The target was a thioesterase domain-containing protein from Gammaproteobacteria.

Target sequence: MQNDIAESIFNVRVYFEDTDAGGMVYHSNYLNYAERARTEMLRNKGFSQAQLLQRDIAFVVRKIDIDYRYPAHLDDLLIIKSHIKELKRASLVFSQCVYHEHGRLLSELTVKVACIQLSHKKPCAMPTEIIRKLTSGSC

Starting minibinder sequence: GPSYKVILEFPLDEKFKDKKEEVMETVLALAKKHGAEGYRFYVKMVDGEESVFLDLLNEEIALNILDDFLEIFPEAEPTMYILPQ

In silico complex, binder last:
Amino acid sequence: MQNDIAESIFNVRVYFEDTDAGGMVYHSNYLNYAERARTEMLRNKGFSQAQLLQRDIAFVVRKIDIDYRYPAHLDDLLIIKSHIKELKRASLVFSQCVYHEHGRLLSELTVKVACIQLSHKKPCAMPTEIIRKLTSGSC
Amino acid sequence: GPSYKVILEFPLDEKFKDKKEEVMETVLALAKKHGAEGYRFYVKMVDGEESVFLDLLNEEIALNILDDFLEIFPEAEPTMYILPQ
């Protein structure tokens, strides 16, 4: 029996502000694109950053591994595909791939995040409903 | 999308090193309770520490097992791995 894990898709247009003098995306902006993709993945599962903050919850990046394979250029359309690779009670690992619209893999990321209680700046368990939503194949 | 395998890891860490048999029996009972089929159950050393493993093909069943396990052992720190086949 085959399991399908939901993959989140986020599109981003490379703007002039994202590029260097040679018209290529500056490497740190791949991290910003990936963060937006994770934010929208959570939103699509029903969890906005504002709602999480009202509950005194934030996801904080602890480690990023990124491989830069090919450059992106001004006005390119990038397709970021994200899924959860590992789940613990208070942490997640995202797998994220950045594709050019025509299918070339430009960059690949593994992102470890921790769930924290903001008011005390301490790790906390994710609410059960968040865990269930993040791992389900449906919204 | 790609087919995925799900692995549950239940570490026998400082809190559970003396409860190996209890953890193993609980994981197996929960696998039965939730109708897991074709699962693989084993114990393996990971970085000098034993863990109980359950390999599954259904993430919904895996989540149900995790939820019940954590109700029984709220101090446990299991991991769910989602791996492509």

All structures and binding outcomes described here are computational predictions, and none has been measured.

## Design 1: N64D and L70V

The predicted effect of N64D and L70V on affinity was negligible. Both sit in the binder's second helix. N64 had hydrogen-bonded to the target's R132, and aspartate turned that into a salt bridge, while V70 rested against the target's R89 as leucine had. The pair preserved existing partnerships without a net gain, so the starting design remained the running best.

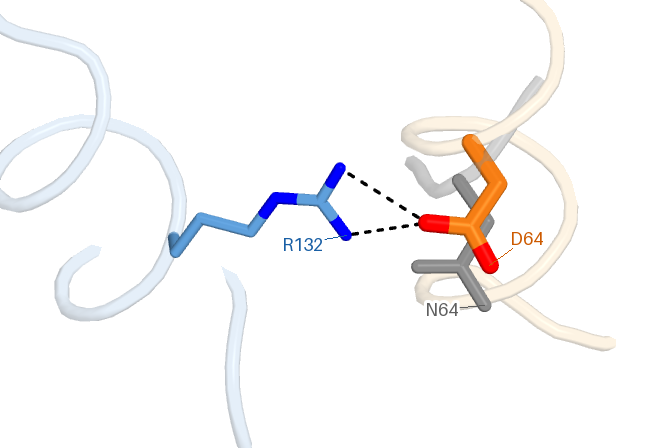
N64D beside target R132, with the old side chain in gray, the new one in orange and the target in blue. Here and below, any dashes link polar atoms that lie close in one sampled model; the text follows the consensus of the predictions, so the two can differ.

## Design 2: M80L

In the predictions, M80L appeared to be neutral. In the binder's fourth strand, M80 made a backbone-to-backbone hydrogen bond with the target's L87 and also packed against it. Leucine, similarly hydrophobic and close in size, did both jobs. A salt bridge also formed between binder E60 and target R132, but with no overall benefit the mutation was not kept.

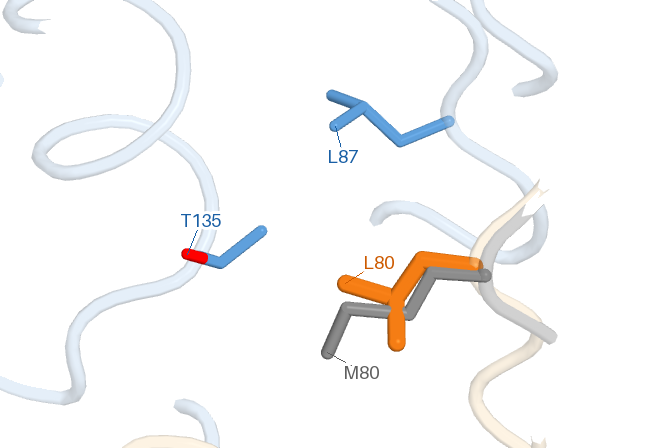
M80L with target residues L87 and T135.

## Design 3: N58Y

N58Y was predicted to have no real effect on binding. This binder loop residue had only grazed the target's N3. Tyrosine reached further, hydrogen-bonding to the backbone of target M1 and lying against M1, Q2 and N3. Chain ends are often mobile, which may be why these extra contacts earned so little. The running best was unchanged.

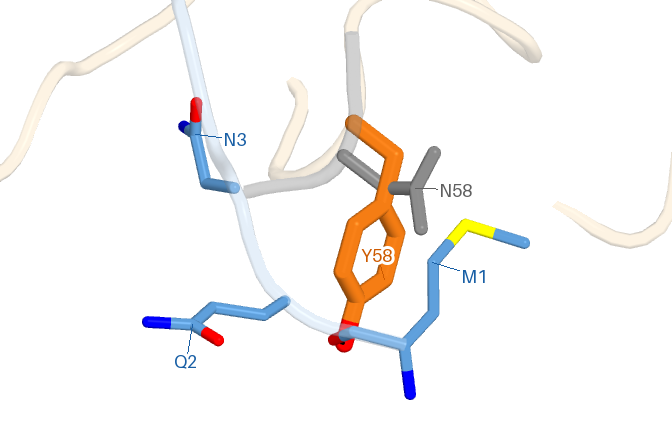
N58Y next to the target's M1, Q2 and N3.

## Design 4: S3N

No effect on affinity was expected from S3N. The serine, in a loop at the start of the binder, had brushed the target's N3, and its replacement found no lasting partner. Binder L70 also lost its packing against target R89. Neither contact seemed to count for much here, and serine stayed.

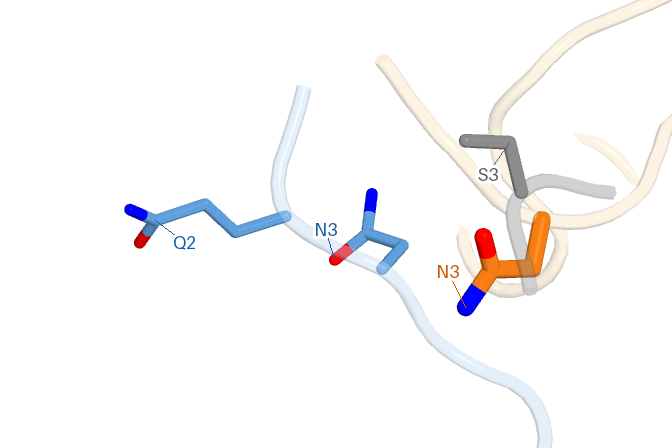
The binder's S3N mutation near the target's Q2 and N3.

## Design 5: P78N

As modelled, P78N appeared to compromise binding. P78 sat in the loop leading into the binder's fourth strand, in only marginal contact with the target's L87 and K88. The variant could not be placed on the target with confidence, leaving no new contacts to interpret. Proline restricts the backbone, so it may have helped by holding the neighbouring strand in position. It was retained.

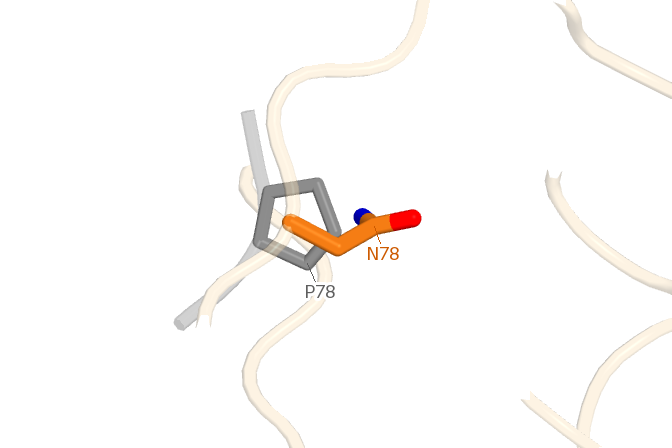
P78N, with no target residue close enough to be drawn.

## Design 6: M80Q

M80Q weakened predicted binding and was dropped. Methionine had joined the fourth strand to the target's L87 through both a backbone hydrogen bond and packing, whereas glutamine gave no reliable model of the complex. Glutamine is about as long as methionine but ends in a polar amide. Since leucine had been tolerated, the likely requirement here is a hydrophobic side chain against L87.

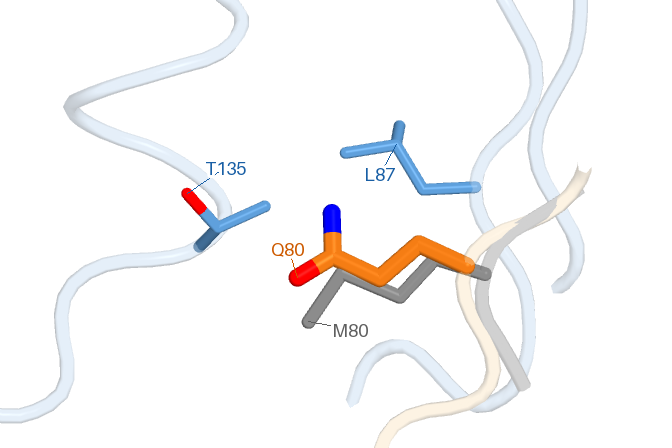
M80Q alongside target L87 and T135.

## Design 7: P78Q and I82Y

The computed effect of P78Q and I82Y on affinity was detrimental. In the fourth strand, I82 had packed against the target's I5 and paired its backbone with target K85, while P78 had skimmed target L87 and K88. How the variant would sit on the target was uncertain. Losing the proline again could have been responsible, as could fitting a bulky ring into an isoleucine's space. Neither mutation was kept.

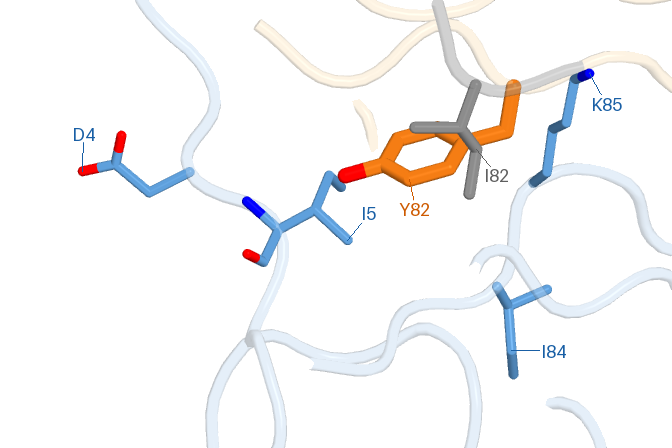
I82Y laid onto the earlier design's pose, with target D4, I5, I84 and K85.

## Design 8: L66F

According to the calculations, L66F appeared to boost binding. From the second helix, leucine had made no consistent contact with the target. The larger phenylalanine reached target K88, whose long hydrocarbon stem can make a good resting surface for an aromatic ring. Binder L63 also gained packing against target I131, while binder Y4 and E59 lost theirs against target I5. The new packing presumably outweighed those losses, and this design became the running best.

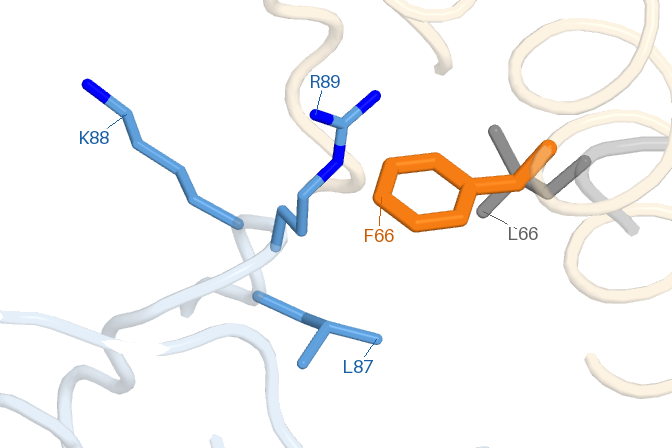
L66F with the target's L87, K88 and R89.

## Design 9: K5Y

K5Y was predicted to weaken binding. In the running best, K5 in the binder's first strand formed a salt bridge with the target's D4. Tyrosine packed against target N3 instead. An uncharged ring on a small polar residue was probably a poor exchange for a pair of opposite charges, and lysine stayed.

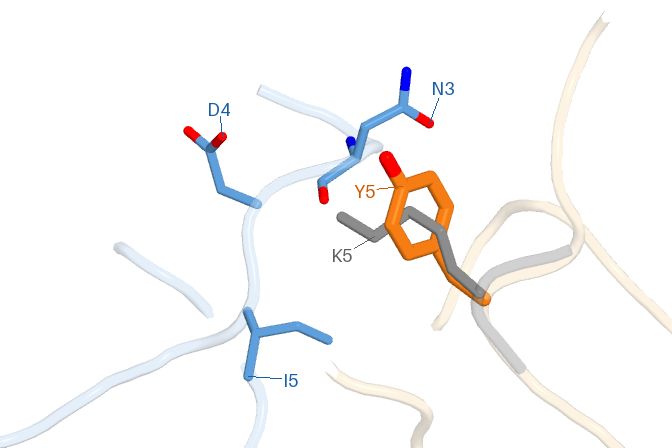
K5Y near target residues N3, D4 and I5.

## Design 10: Y81R

The expected effect of Y81R on affinity was beneficial. This fourth-strand position packed against the target's E86 both before and after. No salt bridge was seen, although a positive side chain plausibly suits that acidic neighbour better. Elsewhere, binder F66 picked up target L87 and binder T79 picked up E86, while binder L70 lost its packing on target R89. Y81R joined L66F in the running best.

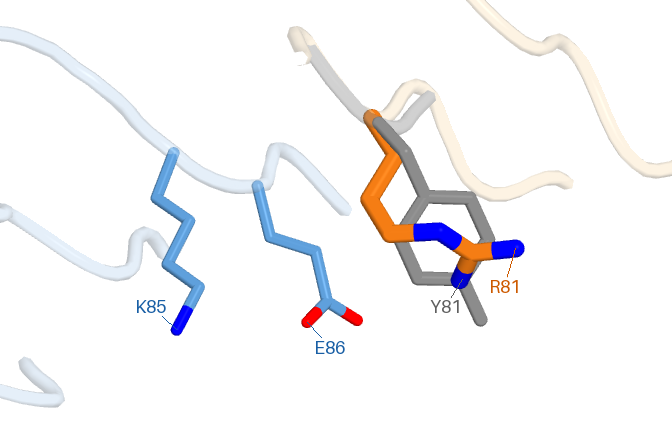
Y81R beside the target's K85 and E86.

## Design 11: E59V and D67I

In the models, E59V and D67I together appeared to boost binding greatly. Both lie in the second helix. D67 had formed a salt bridge with the target's R132, whereas isoleucine settled against T128, I131 and R132 along the target's helix. E59, by then back against target I5, gave way to a valine that only grazed target D4 and T135. Binder E60 gained a hydrogen bond to target S138, and binder L70 returned to target R89.

The broader hydrophobic contact at position 67 is a tempting explanation, since an exposed salt bridge competes with water and often contributes little. Neither mutation was tried alone, however, so the credit belongs to the pair. Both were carried into the running best.

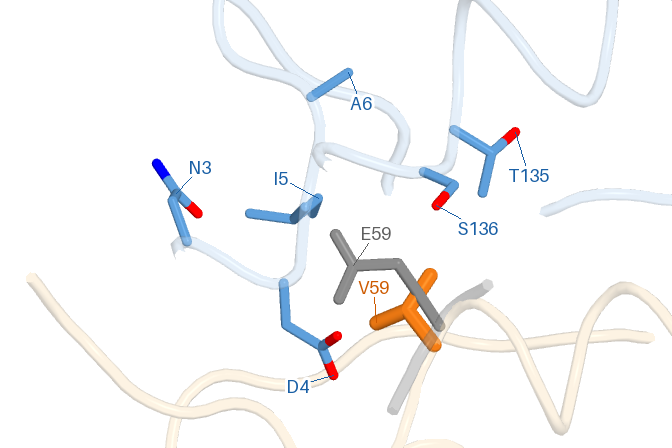
E59V among target residues including D4, I5 and T135.

## Design 12: L63Y

L63Y sharply weakened predicted binding. From the second helix, L63 had packed against the target's R132 and T135. Tyrosine kept T135 but traded R132 for I131. Binder M80 also lost its packing against target L87, and binder E60 its hydrogen bond to target S138. The ring may have been too large for the space, disturbing the fit of the strand as well as the helix. Leucine was retained.

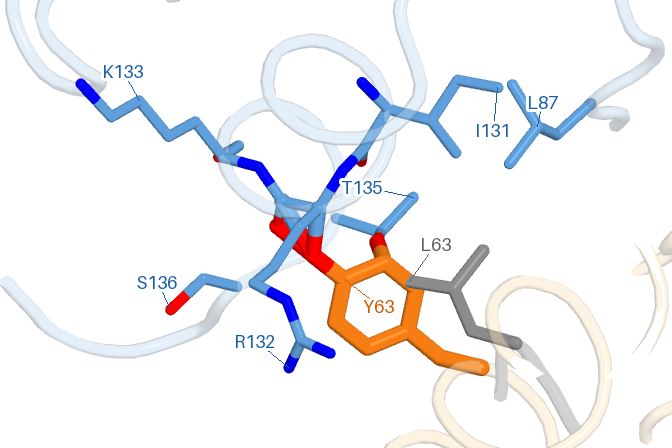
L63Y with nearby target residues including L87, I131, R132 and T135.

## Design 13: N58S and L83P

The modelled effect of N58S and L83P on affinity was unfavorable. Neither original residue had a stable target contact. S58 in the binder loop just reached target D4, and P83 in the fourth strand still had no partner. Binder K5 regained its salt bridge with D4, but binder Y4, E60 and L63 lost contacts with target I5, S138 and T135, respectively. Proline may have distorted the strand, though its effect could not be separated from the serine's. Both were discarded.

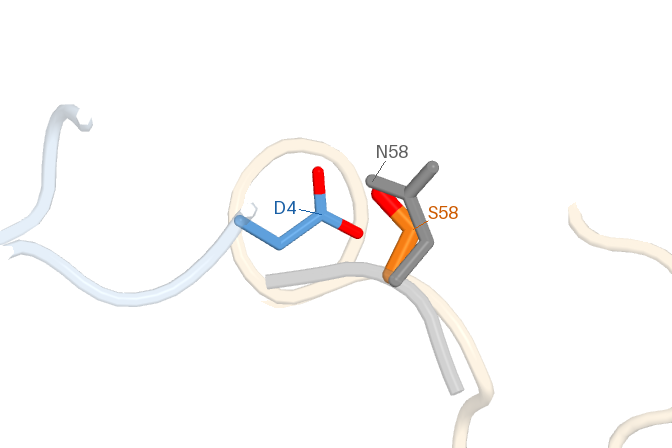
N58S near the target's D4.

## Design 14: L63I

By the computed estimate, L63I appeared to compromise binding. Isoleucine packed against target R132 and T135 just as leucine had. Binder M80 gained contact with T135, and binder E60 lost its bond to target S138. These shifts do not clearly explain the decline. Alongside the tyrosine result, it suggests that shape matters at position 63, since isoleucine matches leucine in size but branches closer to the backbone. The running best kept L63.

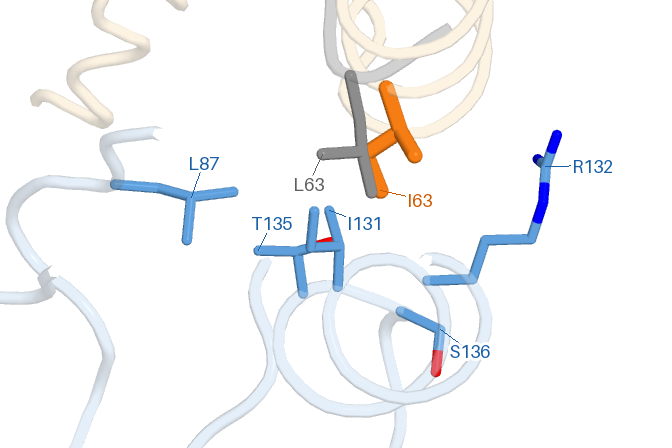
L63I with the target's L87, I131, R132, T135 and S136.

## Design 15: V59H and P74E

V59H and P74E were predicted to weaken binding. Both binder positions had been in only light contact with the target. H59 now packed against target D4 and I5, while the loop residue E74 and its neighbour F73 made backbone hydrogen bonds to target R89. In exchange, binder E77 lost a salt bridge with R89, and binder L63 and E60 lost contacts with target T135 and S138, respectively. The new contacts seemingly failed to repay what they displaced, and the pair was set aside.

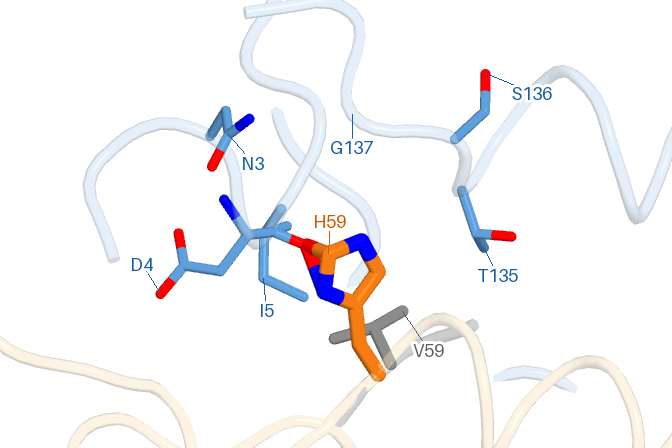
V59H surrounded by target residues including D4, I5 and T135.

## Design 16: E60L

No change in affinity was expected from E60L. The glutamate in the second helix had hydrogen-bonded to the target's S138, whereas leucine made only glancing contact with target Q2, S136, S138 and C139. That hydrogen bond therefore looked dispensable, and its loss was probably not the main problem in earlier variants. With nothing gained, E60 stayed.

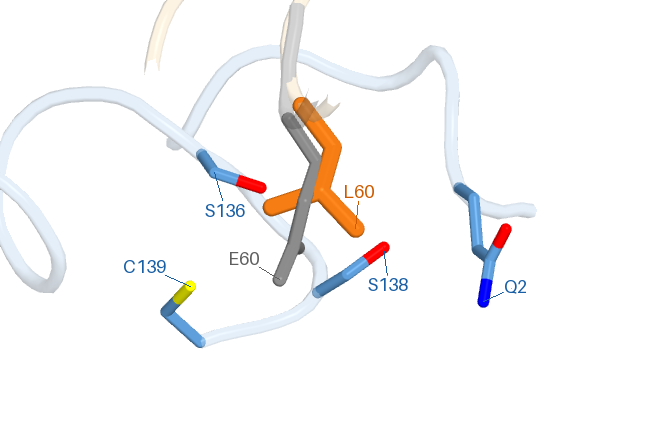
E60L near target Q2, S136, S138 and C139.

## Design 17: L63W and E75Q

In the predictions, L63W and E75Q appeared to compromise binding severely. Tryptophan packed against target L87 and T135, giving up leucine's contact with target R132. Along the same helix, binder N64 lost its hydrogen bond to R132, I67 its packing against target T128, and E60 its bond to target S138. The binder's loop position 75 went from no consistent contact to brushing target R89. Crowding by tryptophan is the likelier cause, given L63Y, although it was not tested alone. Neither mutation was kept.

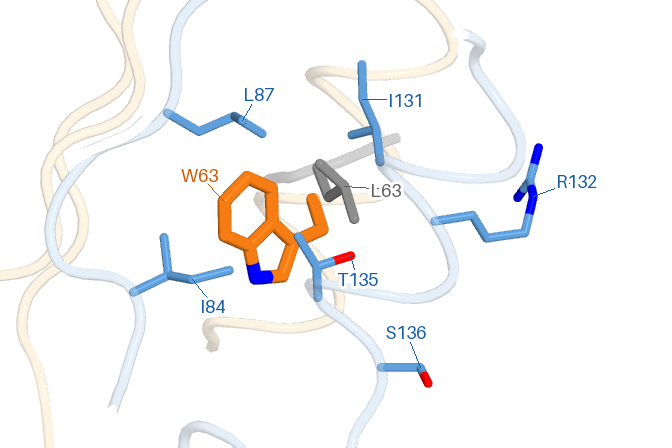
L63W among target residues including L87, I131, R132 and T135.

## What this target wants from a binder

The best design overall was design 11, carrying E59V, L66F, D67I and Y81R. Its predicted binding was far better than that of the starting design, and its interface was modelled with confidence.

Final sequence: GPSYKVILEFPLDEKFKDKKEEVMETVLALAKKHGAEGYRFYVKMVDGEESVFLDLLNVEIALNIFIDFLEIFPEAEPTMRILPQ

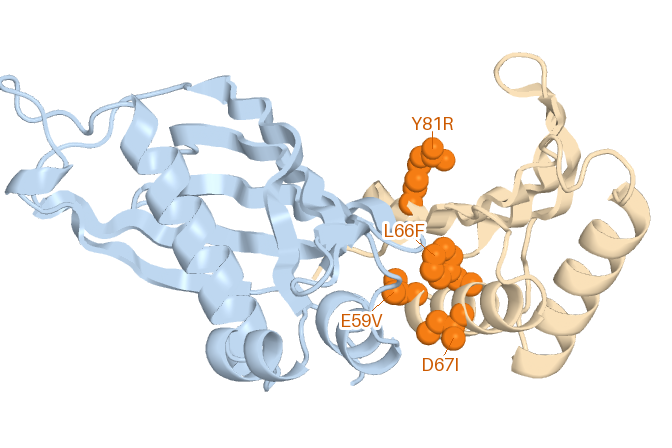
The whole final complex, with the target in pale blue, the binder in pale orange and side chains that differ from the start as orange spheres.

The predictions favor a binder that pairs one strand with the target's strand. The backbones of binder M80 and I82 hydrogen-bonded to target L87 and K85, with I82 also packing against target I5. Position 80 suited a hydrophobic methionine or leucine, and position 81 did better with arginine than tyrosine beside target E86. Proline was preferred at 78, just ahead of that strand, and lysine at 5, opposite target D4.

They also favor a largely hydrophobic face on the binder's second helix: leucine at 63 against target R132 and T135, phenylalanine at 66 against target L87 and K88, and isoleucine at 67 against target T128, I131 and R132, the last tested only together with valine at 59. Polar contacts flanked this face, with binder N64 hydrogen-bonding to R132 and binder E77 forming a salt bridge with target R89.

The changes to avoid, by these predictions, are an aromatic ring or even isoleucine at 63, a polar side chain at 80, and the loss of P78 or K5. Contacts with the target's chain ends, made from binder positions 58 and 60, counted for little in predicted binding.